Editing a nanobody against a bacterial SUF system NifU-family protein

The target is a bacterial NifU-family protein of the SUF system, which assembles iron-sulfur clusters. The site in question is a stretch of strands and their neighbouring loops, mixing nonpolar, polar and acidic side chains.

Target sequence: MDIYAQNIIDHYHAPHNCGRLSEPKLSSSQVNISCGDQIVVDMKIEDDKIKDLKFEADGCAISIAAMSLLSDYLLNKNKAEVLALKYQDILNILGVPVAERRYKCVLLGLLAVQNIILKAENNPERTWDDLL

The binder is a nanobody (VHH) of 119 residues, starting as: QVKLEESGGGLVQAGRSLRLSCAASEHPSSPGVMGWFRQAPGKERESVAVIVWGYGTTSYADSVKGRFTISRDNAKKTLYLQMNSLKPEDTAVYYCAAKGGVRGDLDSWGQGTQVTVSS

Backbone model:
Amino acid sequence: MDIYAQNIIDHYHAPHNCGRLSEPKLSSSQVNISCGDQIVVDMKIEDDKIKDLKFEADGCAISIAAMSLLSDYLLNKNKAEVLALKYQDILNILGVPVAERRYKCVLLGLLAVQNIILKAENNPERTWDDLL
Amino acid sequence: QVKLEESGGGLVQAGRSLRLSCAASEHPSSPGVMGWFRQAPGKERESVAVIVWGYGTTSYADSVKGRFTISRDNAKKTLYLQMNSLKPEDTAVYYCAAKGGVRGDLDSWGQGTQVTVSS
């Protein structure tokens, strides 16, 4: 088992930034209609930067590990940087191949995060295909 | 394991409405996910709508958006599907499903209720 596969297992079993934030906060929830995987993300943004983020999820190893790794990456990023992330960026963060049919597992957390920002700015929320 | 029982199916004219109910034997594990699925003869079962029980977040198949509404009544442990503006293409057996536990798959399924929409 290589370093990247072990990293996925580690982040699945002990995800970083697990939990909920206290108010005031911004929140989004997403569910994958095909399998019922779901996530809720809480975020605090100050001065156009993500200052705090926590999530709770009920999903497959890829979805949880992807969000765990992403949550570490997002701290202190600005809103424009976060909104520019797409499917390939999450694959790069994961460092392992993921079957194409599982793309919603890869995107579950990113979609929730981007829609926090979009809702707060009164912009239309994105769907899965917007992030491919 | 949660036991699920659907009701409310039947024969209905196109353009009319039906409301499906799914009684659960126990509350979903928090936050919980339940949903409605359907299978027409000769076709694969497809997702119709799901709800995250604890958060109320919903998702719908494109073919039913704007016409169908999923909801729940926590006190009655009941999931609903309000189906408005029914079309013949909605004809199928409708199944209620739930995820087992926090990490579970959609592995609890009802026996199904037939919905037939005539033109």
């Amino acid at each position: 088992m290589d370093i990247y596969a072990q990293n996925i297992i580690d982040h699945y079993h002990a995800p970083h930034n697990c939990g909920r934030l206290s108010e005031p906060k911004l929140s989004s929830s997403q569910v994958n209609i095909s399998c019922g995987d779901q996530i809720v993300v809480d975020m605090k943004i100050e001065d156009d930067k993500i200052k705090d983020l926590k999530f709770e999820a009920d999903g497959c190893a890829i979805s949880i590990a992807a969000m765990s790794l992403l949550s570490d990456y997002l701290l202190n990023k600005n809103k424009a940087e976060v909104l520019a992330l797409k499917y390939q960026d999450i694959l790069n963060i994961l460092g392992v191949p993921v079957a194409e049919r599982r793309y919603k597992c890869v995107l579950l957390g990113l979609l929730a995060v981007q829609n926090i920002i979009l809702k707060a700015e009164n912009n239309p929320e994105r769907t899965w295909d917007d992030l491919l | 394991q949660v036991k699920l029982e659907e009701s409310g199916g039947g024969l209905v004219q196109a353009g009319r409405s039906l409301r499906l109910s799914c009684a659960a034997s126990e509350h979903p594990s928090s936050p919980g996910v339940m949903g409605w699925f359907r299978q027409a003869p000769g076709k694969e079962r497809e997702s119709v709508a799901v709800i995250v029980w604890g958060y109320g977040t919903t998702s719908y198949a494109d073919s039913v958006k704007g016409r169908f509404t999923i909801s729940r009544d926590n006190a009655k442990k009941t999931l609903y599907l309000q189906m408005n503006s029914l079309k013949p293409e909605d004809t199928a057996v409708y199944y209620c499903a739930a995820k087992g536990g926090v990490r579970g798959d959609l592995d609890s399924w009802g026996q199904g209720t037939q919905v037939t929409v005539s033109s």

Numbering runs sequentially along each chain and follows no antibody scheme. On the target, Ser29, Val31, Gly36, Asp37, Gln38, Val40 and Asp58 lie in strands, while Ile33 and Cys35 lie in a loop. All structures and outcomes here are computed rather than measured, each effect reflecting how a model rates the predicted interface. Each round makes one edit to the baseline, meaning the best design so far.

Round 1. What does Lys99His do in the binder's CDR3?

Prediction: Predicted binding is greatly reduced. Lys99 rests against target Gly36 and forms salt bridges with target Asp37 and Asp58, whereas the histidine variant cannot be placed reliably. Histidine is shorter and mostly uncharged, so it probably cannot serve this acidic pair.

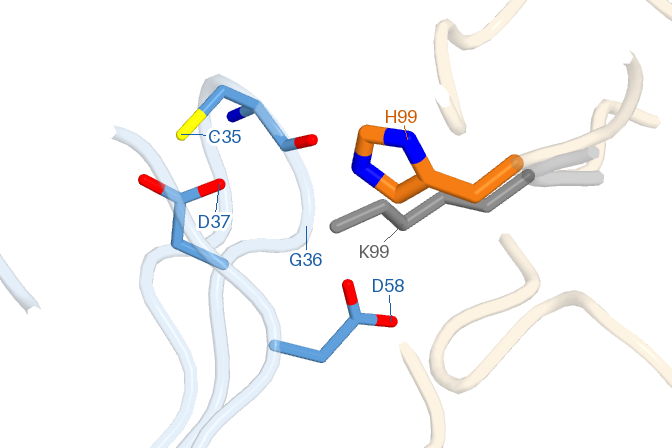
Lys99His laid onto the baseline pose near target Cys35, Gly36, Asp37 and Asp58, with the old side chain gray, the new one orange and target residues blue. Throughout, dashed lines are the polar contacts of just the one model drawn; the text goes by what most predictions agree on, which may be fewer bonds.

Round 2. How does Lys99Ser fare at the same position?

Prediction: The variant underperforms badly in silico, and its pose is uncertain. Serine can form hydrogen bonds but has neither the reach nor the charge of lysine. Together with histidine, it suggests that polarity alone does not satisfy the target's aspartates.

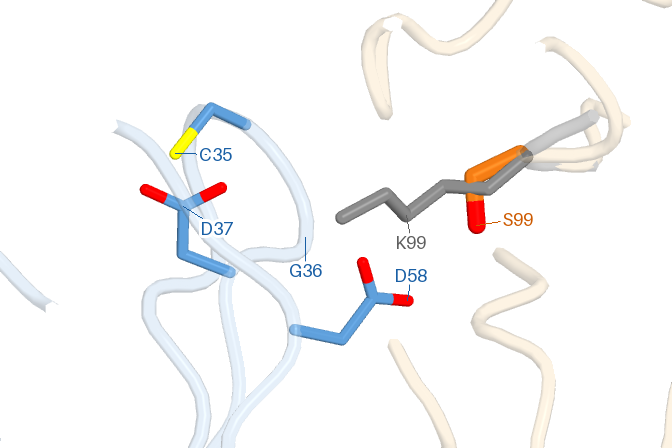
Lys99Ser overlaid on the baseline pose, with target Cys35, Gly36, Asp37 and Asp58.

Round 3. What follows from Tyr55Asp in the binder's CDR2?

Prediction: Predicted affinity falls steeply. Tyr55 lies against target Val40, and with aspartate no dependable arrangement emerges. A short, charged side chain is probably a poor substitute for a broad ring over a nonpolar valine.

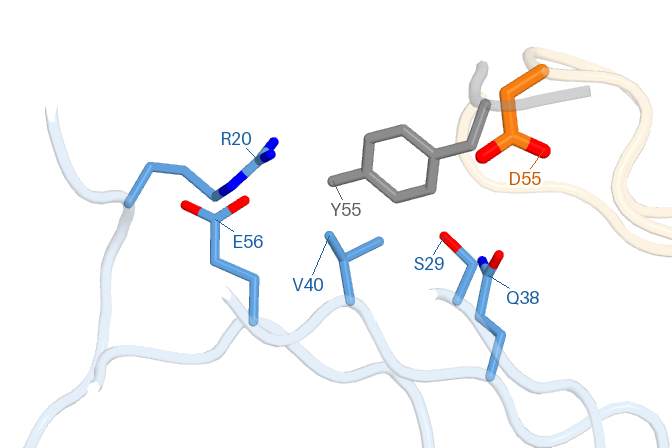
Tyr55Asp with target Arg20, Ser29, Gln38, Val40 and Glu56.

Round 4. What is the effect of Val33Ser in the binder's CDR1?

Prediction: This design is predicted to bind far more weakly. Binder Val33 fits against target Gly36 and Gln38; the serine variant has no trustworthy pose. Glycine leaves the target strand exposed, and a branched nonpolar side chain may cover it better than a small hydroxyl group does.

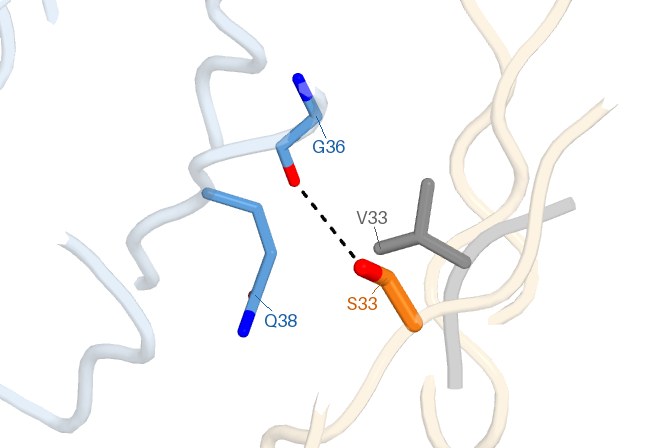
Val33Ser beside target Gly36 and Gln38.

Round 5. How does the binder respond to Tyr55Phe in CDR2?

Prediction: Predicted binding is sharply reduced. Phenylalanine retains the ring and lacks only the hydroxyl, yet the complex is no longer modelled with confidence. The hydroxyl appears to matter, although tyrosine's contact with target Val40 does not explain why.

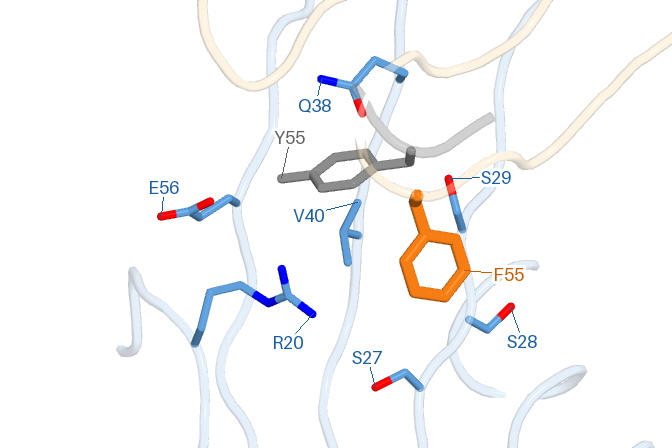
Tyr55Phe among target Arg20, Ser27, Ser28, Ser29, Gln38, Val40 and Glu56.

Round 6. What happens with Thr57Ile, also in CDR2?

Prediction: Predicted affinity falls. Binder Thr57 both touches target Ser29 and hydrogen-bonds to it. Isoleucine keeps the branched shape but has no hydroxyl, so loss of that bond is a plausible cause, though the variant's placement is too uncertain to show it.

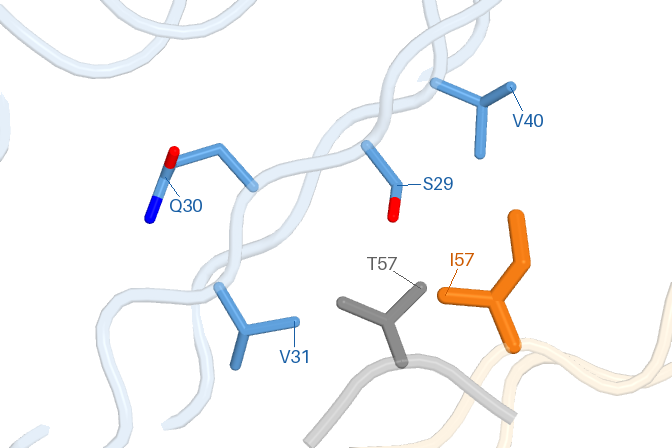
Thr57Ile with target Ser29, Gln30, Val31 and Val40.

Round 7. What does Asp105Gly do in the binder's CDR3?

Prediction: Predicted binding is improved, and the edit joins the baseline. Asp105 has no consistent contact with the target, and glycine only grazes target Cys35, which hardly explains the gain. Removing a negative charge may help at a site bearing aspartates, or glycine may let the loop settle differently.

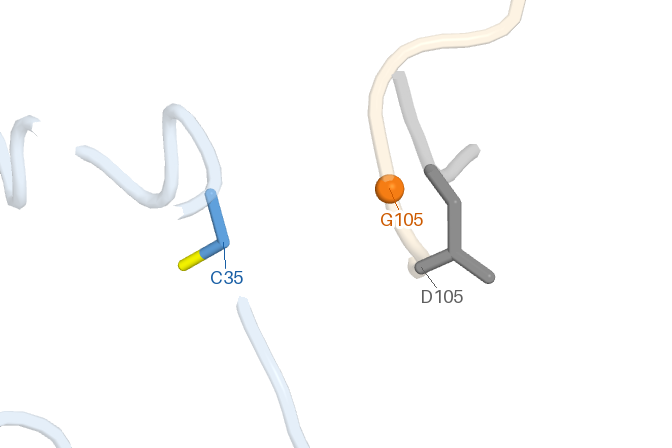
Asp105Gly near target Cys35.

Round 8. How does Leu106Phe fare, one residue along CDR3?

Prediction: It outperforms the baseline in silico and is carried forward with Asp105Gly. In the preceding baseline, Leu106 only brushes target Cys35, while phenylalanine sits against both Cys35 and Gly36. The larger, flat ring probably covers this patch more fully. The gain comes despite the loss of a hydrogen bond from the backbone of binder Arg103 to target Asp58.

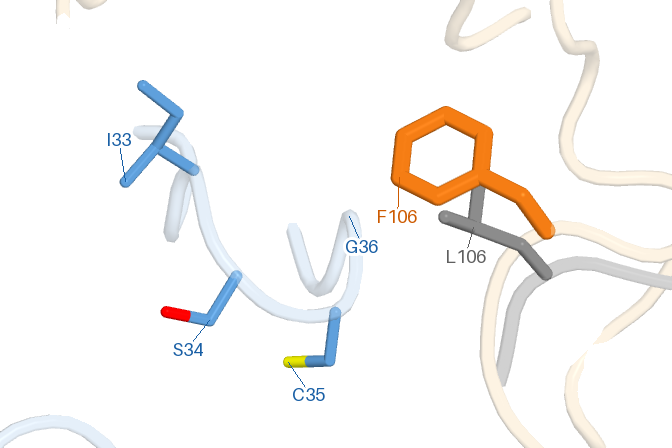
Leu106Phe with target Ile33, Ser34, Cys35 and Gly36.

Round 9. What comes of Ser59Ile in the binder's CDR2?

Prediction: The variant is predicted to bind much more weakly. Ser59 makes only light contact with target Val31 and Ile33. Isoleucine presses against both, and binder Lys99 gains packing against target Asp37. These added contacts do not account for the loss; perhaps the extra bulk disturbs the fit nearby.

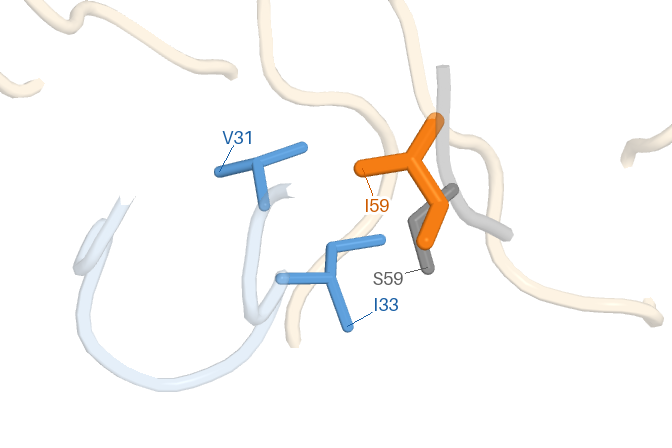
Ser59Ile beside target Val31 and Ile33.

Round 10. What does Tyr55Phe do now that the baseline carries Asp105Gly/Leu106Phe?

Prediction: Predicted affinity again falls a long way. Binder Tyr55 now meets target Ser29 as well as Val40, and phenylalanine keeps only Val40. Binder Lys99 picks up a contact with target Cys35, which does not make up the difference. The same outcome in two backgrounds strengthens the inference that the hydroxyl is useful.

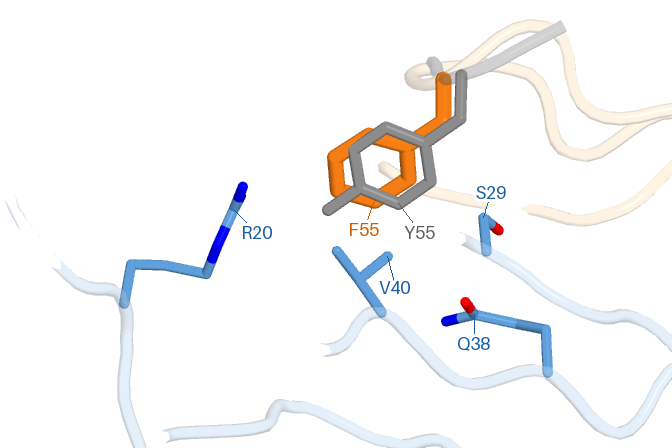
Tyr55Phe with target Arg20, Ser29, Gln38 and Val40.

Round 11. How does Thr57Leu in CDR2 compare with the baseline?

Prediction: It underperforms by a wide margin in silico. Leucine spreads across target Ser29, Gln30 and Val31 but gives up threonine's hydrogen bond to Ser29. Broader nonpolar contact apparently cannot replace a compact polar partner on this strand.

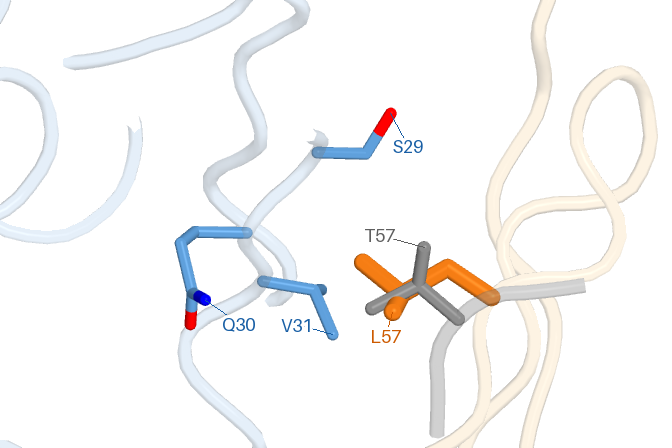
Thr57Leu alongside target Ser29, Gln30 and Val31.

Round 12. What is the effect of Ser59Leu in the binder's CDR2?

Prediction: Predicted binding is heavily reduced. Serine skims target Val31 and Ile33, but with leucine the model finds no convincing pose. Both leucine and isoleucine fare poorly here, suggesting that the position suits a small or polar residue despite its nonpolar neighbours.

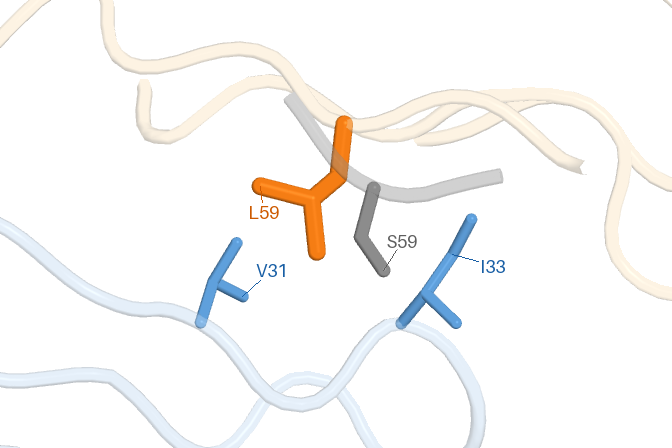
Ser59Leu near target Val31 and Ile33.

Round 13. What happens with Thr57Val in CDR2?

Prediction: This design is predicted to bind more weakly. Valine stays against target Ser29 but loses the hydrogen bond. Because it is nearly threonine's shape, with a methyl in place of the hydroxyl, this is the clearest sign that the bond helps. Leucine's larger loss may reflect an additional mismatch in shape.

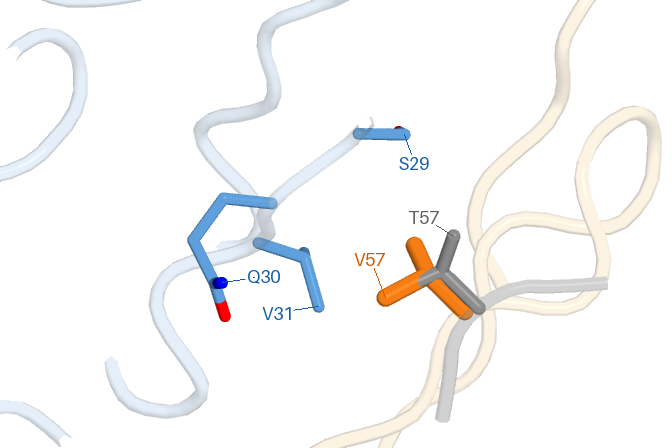
Thr57Val with target Ser29, Gln30 and Val31.

Round 14. How does the binder respond to Val50Glu in CDR2?

Prediction: Predicted affinity falls sharply. Val50 nestles against target Val31 and Ile33, and the glutamate variant cannot be positioned with confidence. Burying a charge against these nonpolar side chains would probably cost its hydration with little in return.

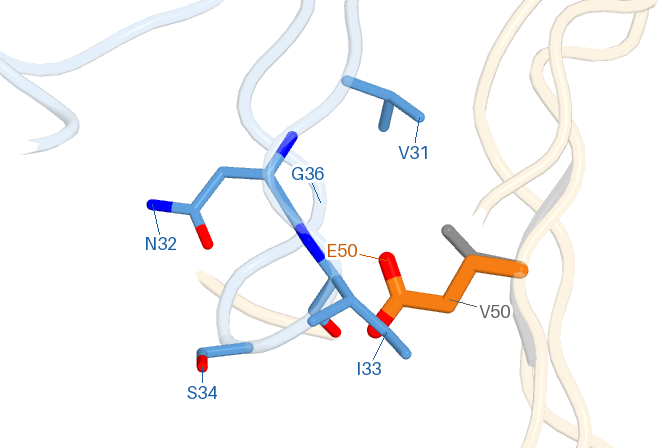
Val50Glu laid onto the baseline pose, with target Val31, Asn32, Ile33, Ser34 and Gly36.

Round 15. What follows from Val52Ser in CDR2?

Prediction: The variant strongly underperforms in silico. Binder Val52 lies against target Val31 and Gln38. Serine trades that packing for a hydrogen bond to Gln38, while binder Val33 gains contact with target Val31. Nonpolar cover seems to be worth more here than the new bond, which must compete with water.

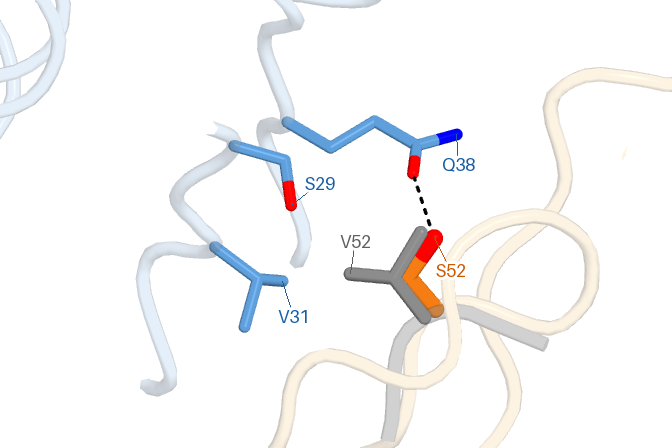
Val52Ser with target Ser29, Val31 and Gln38.

Round 16. What does Val102Pro do in the binder's CDR3?

Prediction: Predicted binding is essentially unchanged, and the baseline keeps valine. Val102 has glancing contact with target Asp58 and Gly59, and proline with Asp58 alone. The position probably contributes little directly, and the loop appears to tolerate proline's stiffer backbone.

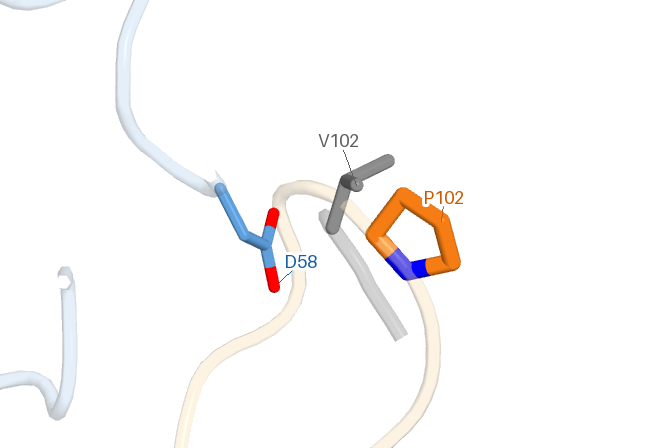
Val102Pro near target Asp58.

Round 17. How does Tyr55Ser fare in CDR2?

Prediction: It is predicted to bind far more weakly. Where tyrosine meets target Ser29 and Val40, serine makes no lasting contact. Binder Val33 also loses its packing against target Gln38, and binder Thr57 its hydrogen bond to target Ser29. A hydroxyl without the ring seems insufficient, and tyrosine may help hold neighbouring contacts in place.

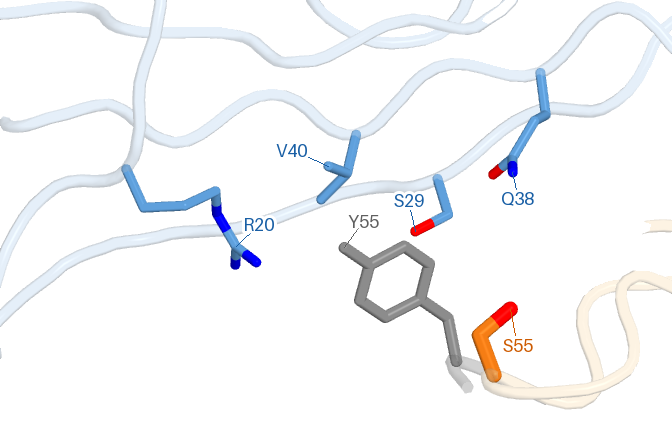
Tyr55Ser with target Arg20, Ser29, Gln38 and Val40.

Round 18. What comes of Tyr55Gly at the same position?

Prediction: Predicted binding is greatly reduced. With no side chain, the position loses its contacts with target Ser29 and Val40, and binder Val33 again parts from target Gln38. Alongside aspartate, phenylalanine and serine, this points to a need for the whole tyrosine, ring and hydroxyl together.

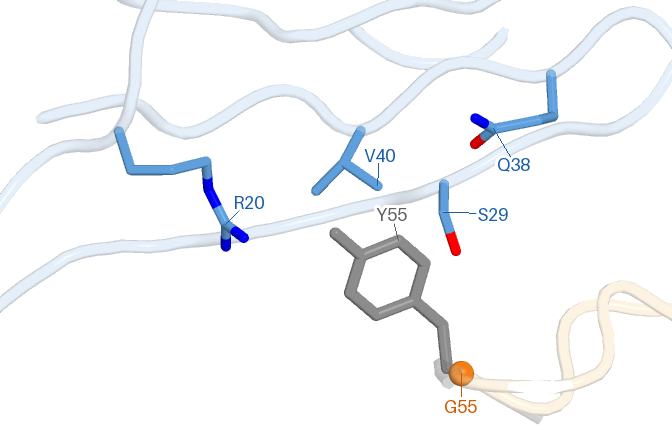
Tyr55Gly with target Arg20, Ser29, Gln38 and Val40.

The best design overall is Asp105Gly/Leu106Phe. It is predicted to bind far more tightly than the starting nanobody, and its interface is modelled with moderate confidence.

Final sequence: QVKLEESGGGLVQAGRSLRLSCAASEHPSSPGVMGWFRQAPGKERESVAVIVWGYGTTSYADSVKGRFTISRDNAKKTLYLQMNSLKPEDTAVYYCAAKGGVRGGFDSWGQGTQVTVSS

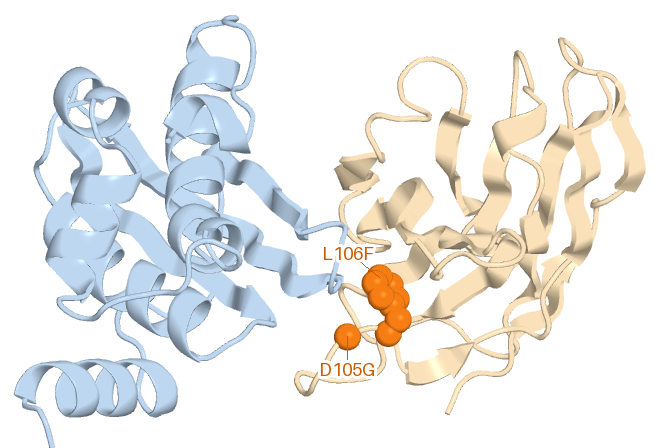
The whole final complex, with the target pale blue, the binder pale orange and the Asp105Gly/Leu106Phe edits as orange spheres.

For this target, the predictions favor a long, positively charged side chain at binder position 99, where lysine pairs with target Asp37 and Asp58. They favor compact nonpolar residues at binder positions 33, 50 and 52, whose valines together cover target Val31, Ile33, Gly36 and Gln38. Near target Ser29 and Val40, they favor tyrosine at binder position 55 and a hydrogen-bonding threonine at 57. Binder framework residue Ser47 also touches target Ile33 and hydrogen-bonds to its backbone, though no edit tests its importance.

In CDR3, the predictions favor glycine over aspartate at 105 and, in that background, phenylalanine at 106 to cover target Cys35 and Gly36, while 102 accepts either valine or proline. They argue against removing the binder's charge at 99, placing an acid at 50, shrinking 33 or 52 to serine, dropping the hydroxyl at 55 or 57, losing the ring at 55, or adding nonpolar bulk at 59. Extra contact alone is a poor guide: predicted affinity rises with it at 106 but falls at 57 and 59, so each side chain has to suit its own patch of the target.